Nanobody variants against the UPF0102 protein C427_4566

The surface that this nanobody covers on C427_4566, a UPF0102 protein from Alteromonadaceae, takes in several strands, the end of a helix and the adjoining loops. It offers a patch of hydrophobic side chains, together with charged residues and backbone groups available for hydrogen bonds.

Target sequence: MKWIKQALSPLIGSEAERIARTFLEQQGLTFILQNYRCRTGEIDLVMQDGDELVFVEVKYRSRSQYGSAIEFFHARKKRKFESAVMHYMQDKGFNPSIVPHRIDLVAIEGKGQQQQNINWLKSV

Starting nanobody: QLQLVESGGGLVQAGGSMRLSCAASGSIANYQMGWHRQAPGKQRELVAAIFALAPQYDDSVKGRFTISRDNTKNTVYLQMNSLKVEDTAVYYCARLNPDPSESDYWGQGTQVTVSS

Predicted complex (target, then binder):
């Protein structure tokens, strides 16, 4: 059987991004791109909110580690994410001094995948 | 397939003005739109781009050119004032793909000739 629990881990990450995208679209944002990668990092979702580009980090987690992992993530991972954002904007000719943009976090907490709590943190 | 058709080019005296239009066969909302130009013997260069209502310009045209858009008409404009002989080129409209692995859409271009 090639369907084992290691195959499920990428599906959980991909499902979290789908849930985040659907949620953000329901809030009025427009999807642009997902899974941008460069040498300095990656961006899970690129969305548009009116005239503003929105770069989204998506997290899926259990509630037992939610608070402390979020604080640590902000301190360390944000710098790599910001580097990827600047790389994307330069690559696509979006001048960061002119084009309005922000970074958002979407944290998804699952209770066995049946009940999902979504915390959307704007401008982190 | 998206089609982009430029119009409004022609001959103009130096110091004059001209307005280019780019009609799209589909939606341009939520896309970065651009004007590029190619002079004889030179590479194509970005002149102006606009995302939503945020315009960007090459330094050589700042203060003289204005990019704008009308999403209800799927049309992008380039207002060119204080034209110089150096502005002589074929001007191309583009819809820029936000995915860097995908190609942009280009029009066939319109000639702008600035005479002294």
């Amino acid at each position: 059987m090639k369907w084992i629990k290691q195959a499920l881990s990428p599906l959980i990450g991909s499902e979290a991004e789908r849930i985040a995208r659907t949620f953000l679209e329901q809030q009025g944002l427009t999807f642009i791109l997902q899974n941008y990668r460069c040498r300095t990092g990656e961006i899970d979702l690129v969305m548009q909110d009116g005239d503003e580009l929105v770069f989204v980090e998506v997290k899926y987690r259990s509630r037992s580690q939610y608070g402390s992992a979020i604080e640590f993530f902000h301190a360390r991972k944000k710098r790599k994410f910001e580097s990827a954002v600047m790389h994307y904007m330069q690559d696509k000719g979006f001048n960061p001094s002119i084009v309005p943009h922000r970074i958002d976090l979407v944290a998804i907490e699952g209770k066995g995948q049946q009940q999902q709590n979504i915390n959307w943190l704007k401008s982190v | 397939q998206l089609q982009l058709v430029e119009s409004g080019g022609g001959l103009v005296q130096a110091g004059g003005s001209m307005r280019l239009s780019c009609a799209a066969s589909g939606s341009i909302a939520n896309y970065q739109m651009g004007w590029h130009r190619q002079a004889p013997g030179k590479q194509r260069e970005l002149v102006a781009a606009i995302f939503a209502l945020a315009p960007q310009y090459d330094d050589s045209v700042k203060g003289r050119f204005t990019i704008s858009r009308d999403n209800t008409k799927n049309t992008v404009y380039l207002q060119m004032n204080s034209l110089k002989v150096e502005d002589t080129a074929v001007y191309y409209c583009a819809r820029l793909n936000p995915d860097p692995s995908e190609s942009d859409y280009w029009g066939q271009g319109t000639q702008v000739t600035v005479s002294s």

All structures here are computed, and every statement about binding rests on a prediction for the interface, with nothing measured. Residues are numbered sequentially along each chain, without an antibody numbering scheme.

At the start, the binder's CDR2 lies against target Q48, D51, L53 and the loop from G93 to V99. CDR1 meets target K92 and F94, while CDR3 reaches target I32, L33, Y36, Y88 and K92. Each round edits the baseline, meaning the best design so far, and is compared with it.

Round 1. D to F at position 99, in CDR3, is computed to be highly unfavorable. The aspartate rests against target L33, whereas the phenylalanine variant cannot be placed reliably on the target. A neighboring leucine might seem to invite a hydrophobic partner, but the ring may be too bulky for this part of the loop.

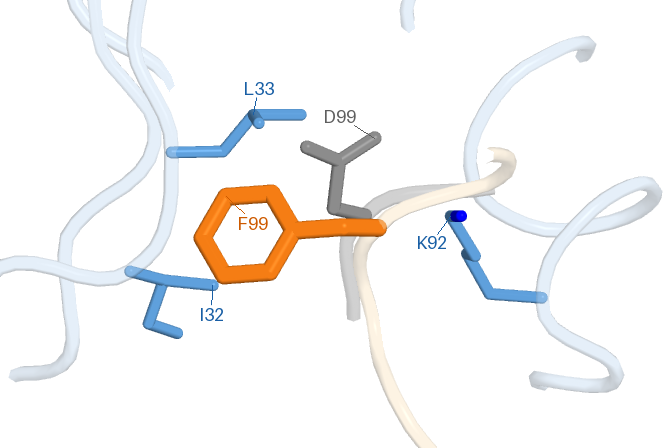
D to F at position 99 near target I32, L33 and K92, with the old side chain in gray, the new one in orange and target residues in blue. Dashes in these pictures mark polar contacts in a single prediction; the discussion ignores those that don't recur across predictions.

Round 2. N to D at position 30, in CDR1, and P to I at position 100, in CDR3, together come out far behind in the prediction. In the baseline, binder N30 grazes target T30 and Q48, and binder P100 lies against target Y36 and K92. The variant has no dependable binding geometry. Losing proline may loosen CDR3, though the new charge could also be responsible.

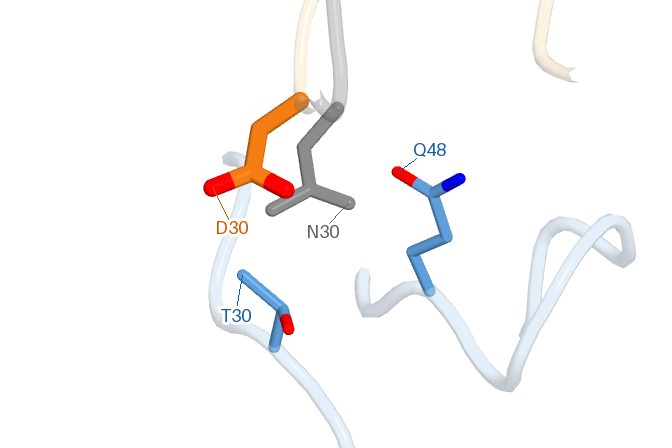
N to D at position 30 near target T30 and Q48, with the variant laid onto the baseline's pose.

Round 3. N to D at position 97 with E to S at position 102, both in CDR3, is disfavored by the calculation. Binder N97 forms a backbone hydrogen bond to target K92, and binder E102 has no lasting contact. The variant's placement is uncertain, and the contacts do not explain the loss.

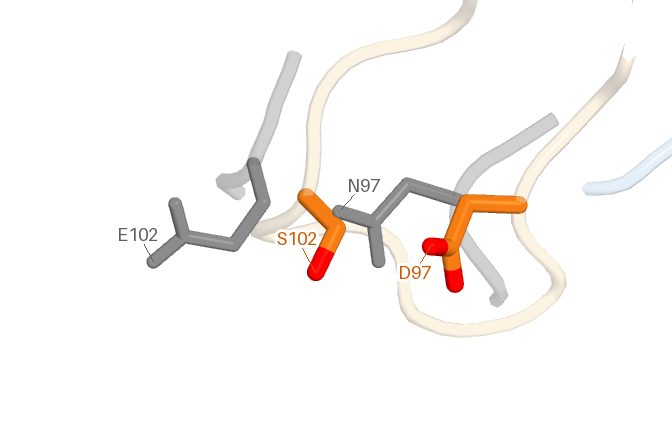
N to D at position 97 and E to S at position 102, with no target residue close enough to draw.

Round 4. D to S at position 99 is predicted to be helpful and enters the baseline. Where aspartate leaned on target L33, serine only brushes L33 and K92, and binder F51 gains contact with target I32. Given the result for phenylalanine, a small, uncharged residue may let the binder settle more closely onto the hydrophobic patch.

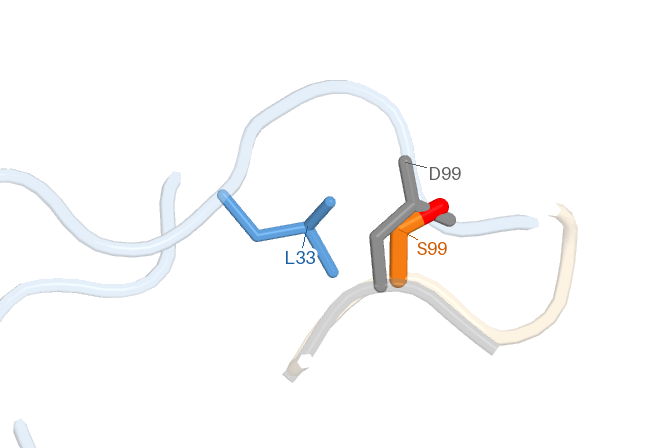
D to S at position 99 beside target L33.

Round 5. With F to T at position 51, in CDR2, the design is expected to be a much weaker binder. The phenylalanine sits among target I32, Q48, L53 and F94, and with threonine no convincing complex emerges. A short, partly polar side chain probably cannot cover this largely hydrophobic site.

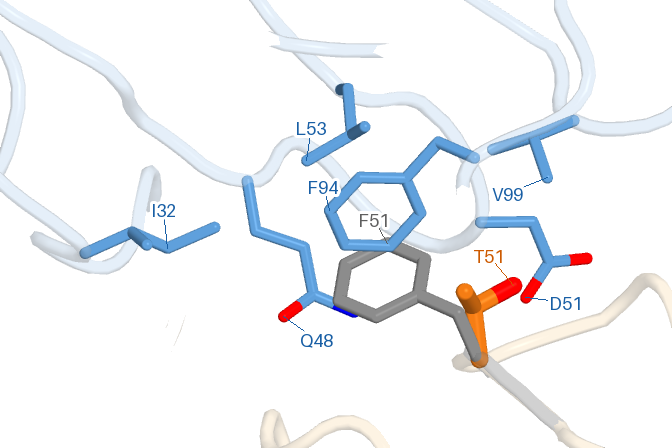
F to T at position 51, overlaid on the baseline's pose, among target residues including I32, Q48, L53 and F94.

Round 6. A to H at position 52, in CDR2, comes out behind in the prediction. Histidine keeps alanine's contact with target D51 and adds a hydrogen bond to the backbone of target G50. Binder Q32 gains a bond to the backbone of target G93, and binder F51 and P100 pick up target V99 and K92, respectively. However, binder N30, F51 and L53 lose their respective contacts with target T30, I32 and D51. The larger residue seems to shift the binder at a cost that the new bonds do not repay.

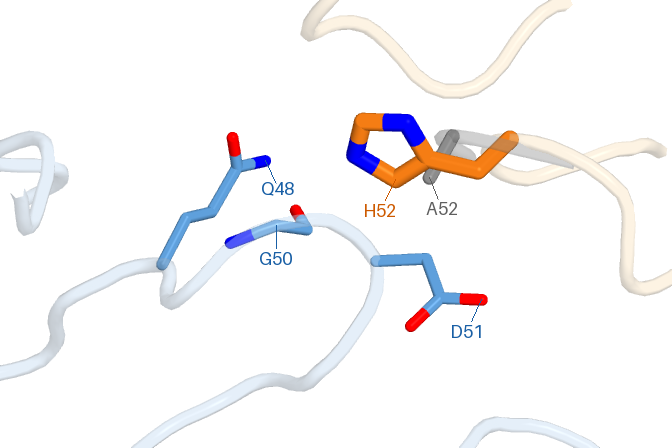
A to H at position 52 with target Q48, G50 and D51.

Round 7. F to M at position 51 is strongly disfavored by the calculation. The ring's contacts with target I32, Q48, L53 and F94 give way to an uncertain placement. Methionine is hydrophobic and similar in size, so the site may also need the flat, rigid shape of phenylalanine.

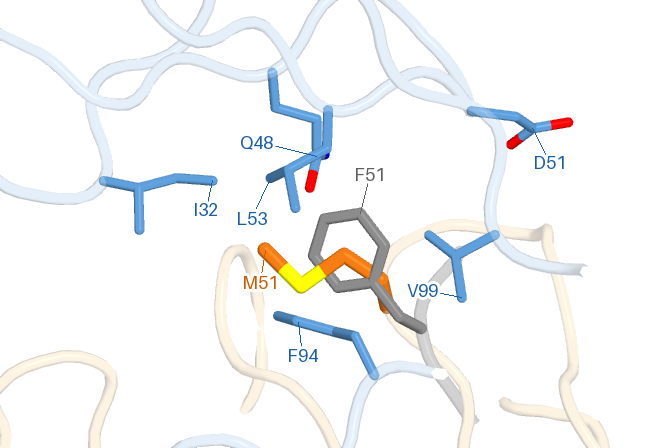
F to M at position 51 among target residues including I32, Q48, L53 and F94.

Round 8. Q to L at position 32, in CDR1, is predicted to be very harmful. Glutamine hydrogen-bonds to the backbone of target K92 and lies against target F94, while the leucine variant yields no reliable complex. Backbone groups at the end of a helix often need a polar partner, which leucine's side chain cannot supply, and this is a likely cause.

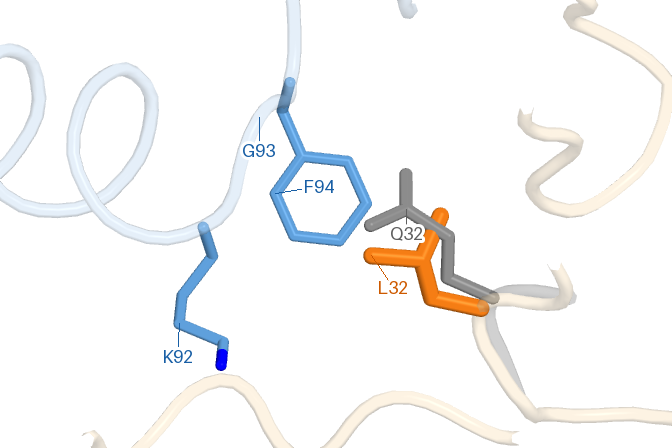
Q to L at position 32, overlaid on the baseline's pose, with target K92, G93 and F94.

Round 9. L to R at position 53, in CDR2, is computed to be favorable and is carried forward. Leucine simply rests against target D51. Arginine keeps that contact and adds a salt bridge, so a positive charge appears to suit this acidic loop residue better than a hydrocarbon does.

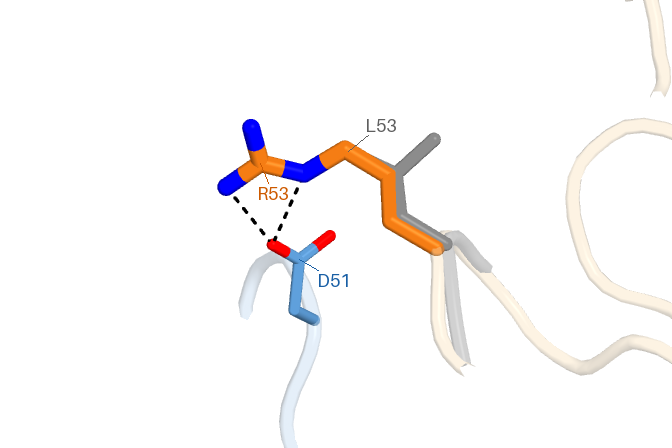
L to R at binder position 53 beside target D51.

Round 10. N to K at position 30 with A to G at position 52 is expected to give a much weaker binder. In this baseline, binder N30 contacts target T30 and hydrogen-bonds to target Q48, while binder A52 sits against target D51. Lysine and glycine only skim those same partners. The lost hydrogen bond, the missing methyl group and glycine's flexibility could all contribute, and their effects cannot be separated.

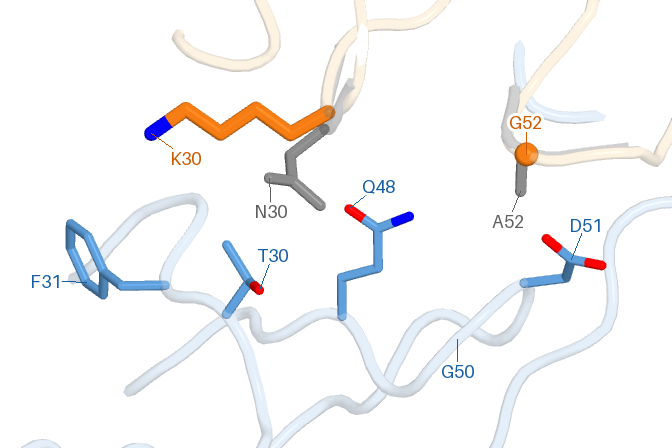
N to K at position 30 and A to G at position 52, with target T30, F31, Q48, G50 and D51.

Round 11. A to Y at position 29, in CDR1, and R to K at position 53 come out ahead in the prediction, and both join the baseline. Alanine made no consistent contact, whereas tyrosine lies against target T30 and Q48. Lysine preserves arginine's packing and salt bridge with target D51. Binder N30 moves its hydrogen bond from target Q48 to the backbone of target F31, and binder P100 gains contact with target K92. The extra strand surface covered by tyrosine is a plausible reason, but neither edit is tested alone.

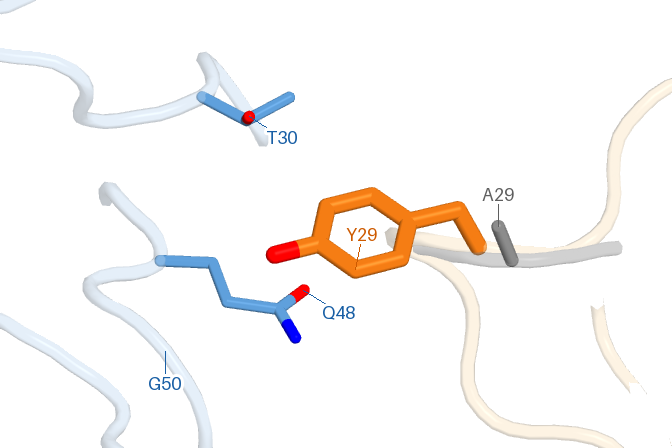
A to Y at position 29 with target T30, Q48 and G50.

Round 12. N to D at position 97, now alone, is predicted to be harmless but brings no gain, so the baseline keeps asparagine. Both residues bond to target K92 through their backbone, which may explain the tolerance. This points toward the edit at position 102, or the combination, as the trouble in round 3, although the baseline has since changed.

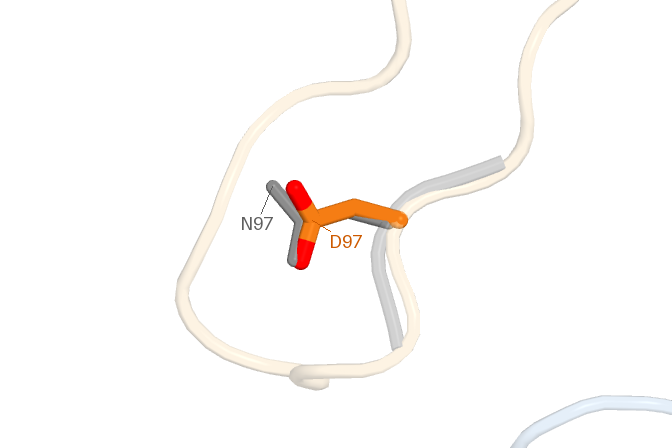
N to D at position 97, with no target residue near enough to show.

Round 13. F to V at position 51 with A to S at position 54, both in CDR2, is computed to be very unfavorable. Binder F51 covers target I32, Q48, L53 and F94, and binder A54 touches target I98 and V99. The variant finds no trustworthy placement. Earlier results at position 51 suggest that losing the ring could be enough, though a hydroxyl beside two hydrophobic residues may add to the cost.

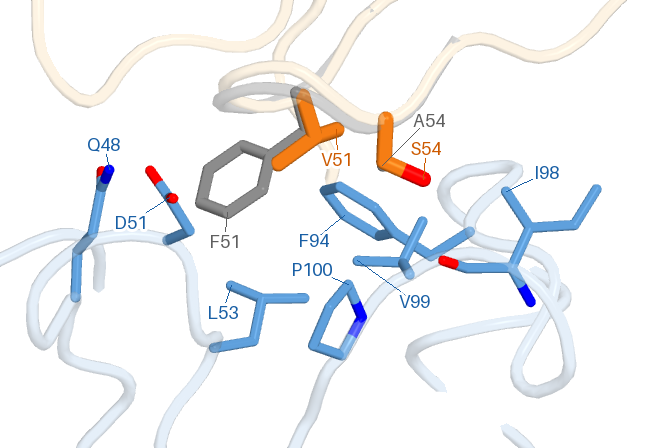
F to V at position 51 and A to S at position 54, overlaid on the baseline's pose, with target residues including L53, F94, I98 and V99.

Round 14. N to W at position 30 falls far behind in the prediction. Asparagine fits against target T30 and bonds to the backbone of target F31, but with tryptophan the complex is poorly defined. The large indole probably cannot reproduce that close polar contact with the strand.

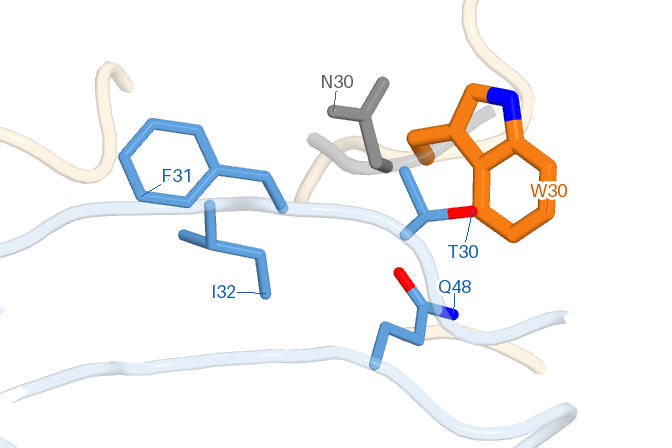
N to W at position 30 with target T30, F31, I32 and Q48.

Round 15. The calculation heavily disfavors F to R at position 51 combined with P to S at position 55, also in CDR2. The edits remove the ring that lies on target I32, Q48, L53 and F94, and a proline that just reaches target I98. No reliable arrangement results. A charge in the hydrophobic patch is the likelier problem, but the loop may also miss proline's stiffness.

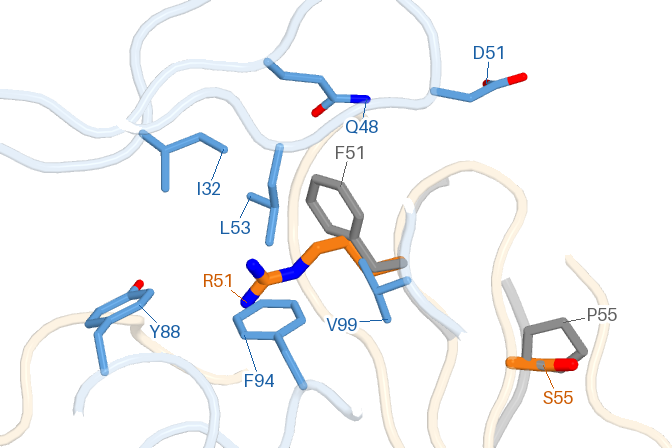
F to R at position 51 and P to S at position 55, overlaid on the baseline's pose, with target residues including I32, Q48, L53 and F94.

Round 16. Q to E at position 56, in CDR2, is predicted to be harmful. Glutamine hydrogen-bonds to the backbone of target G93 and N95 and rests against target N95 and I98. Glutamate keeps only the packing with N95, and a new contact between binder P100 and target D91 does not compensate. The two side chains are nearly the same shape, so the loss probably reflects the missing hydrogen-bond donor or the added charge.

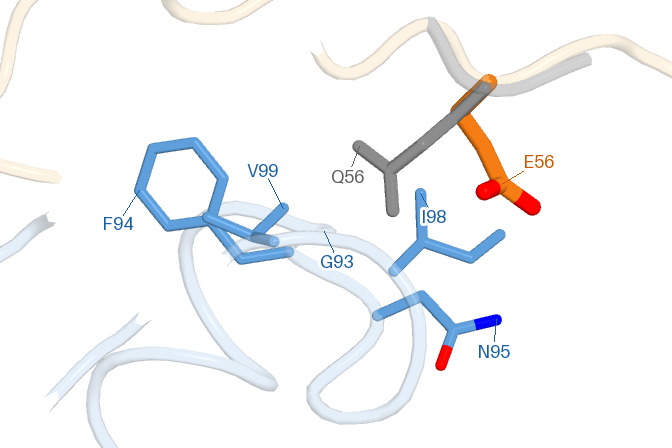
Q to E at position 56 with target G93, F94, N95, I98 and V99.

The best design overall is the baseline set in round 11. It differs from the start by A to Y at position 29, L to K at position 53 and D to S at position 99. It comes out far ahead of the start in the prediction, and its interface is modelled with confidence.

Final nanobody: QLQLVESGGGLVQAGGSMRLSCAASGSIYNYQMGWHRQAPGKQRELVAAIFAKAPQYDDSVKGRFTISRDNTKNTVYLQMNSLKVEDTAVYYCARLNPSPSESDYWGQGTQVTVSS

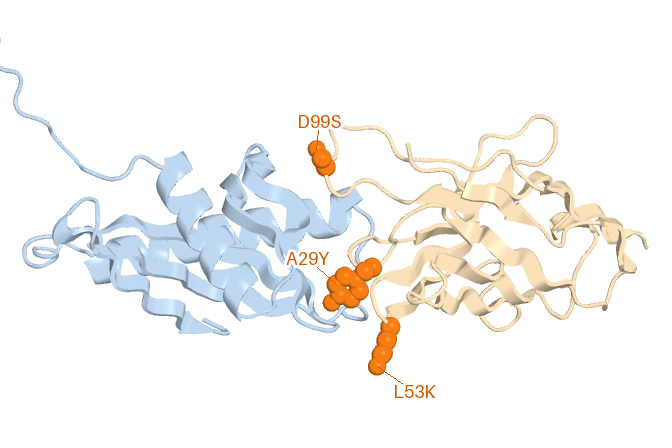
The final complex, with the target in pale blue, the binder in pale orange and the side chains that differ from the start as orange spheres.

On this target, the predictions favor a phenylalanine at binder position 51, set among target I32, Q48, L53 and F94. Around it they favor neutral amides that bond to the target's backbone: binder N30 to target F31, binder Q32 to target K92, and binder Q56 to target G93 and N95. Facing target D51, they prefer alanine at binder position 52 and a positive side chain at 53. In CDR3 they favor a small, neutral serine at 99, between prolines that contact the target, and accept asparagine or aspartate at 97. Tyrosine at binder position 29 is worth keeping, though its support comes from a paired edit. They argue against replacing the ring at 51, adding bulk at 30, 52 or 99, and giving up the amide at 32 or 56.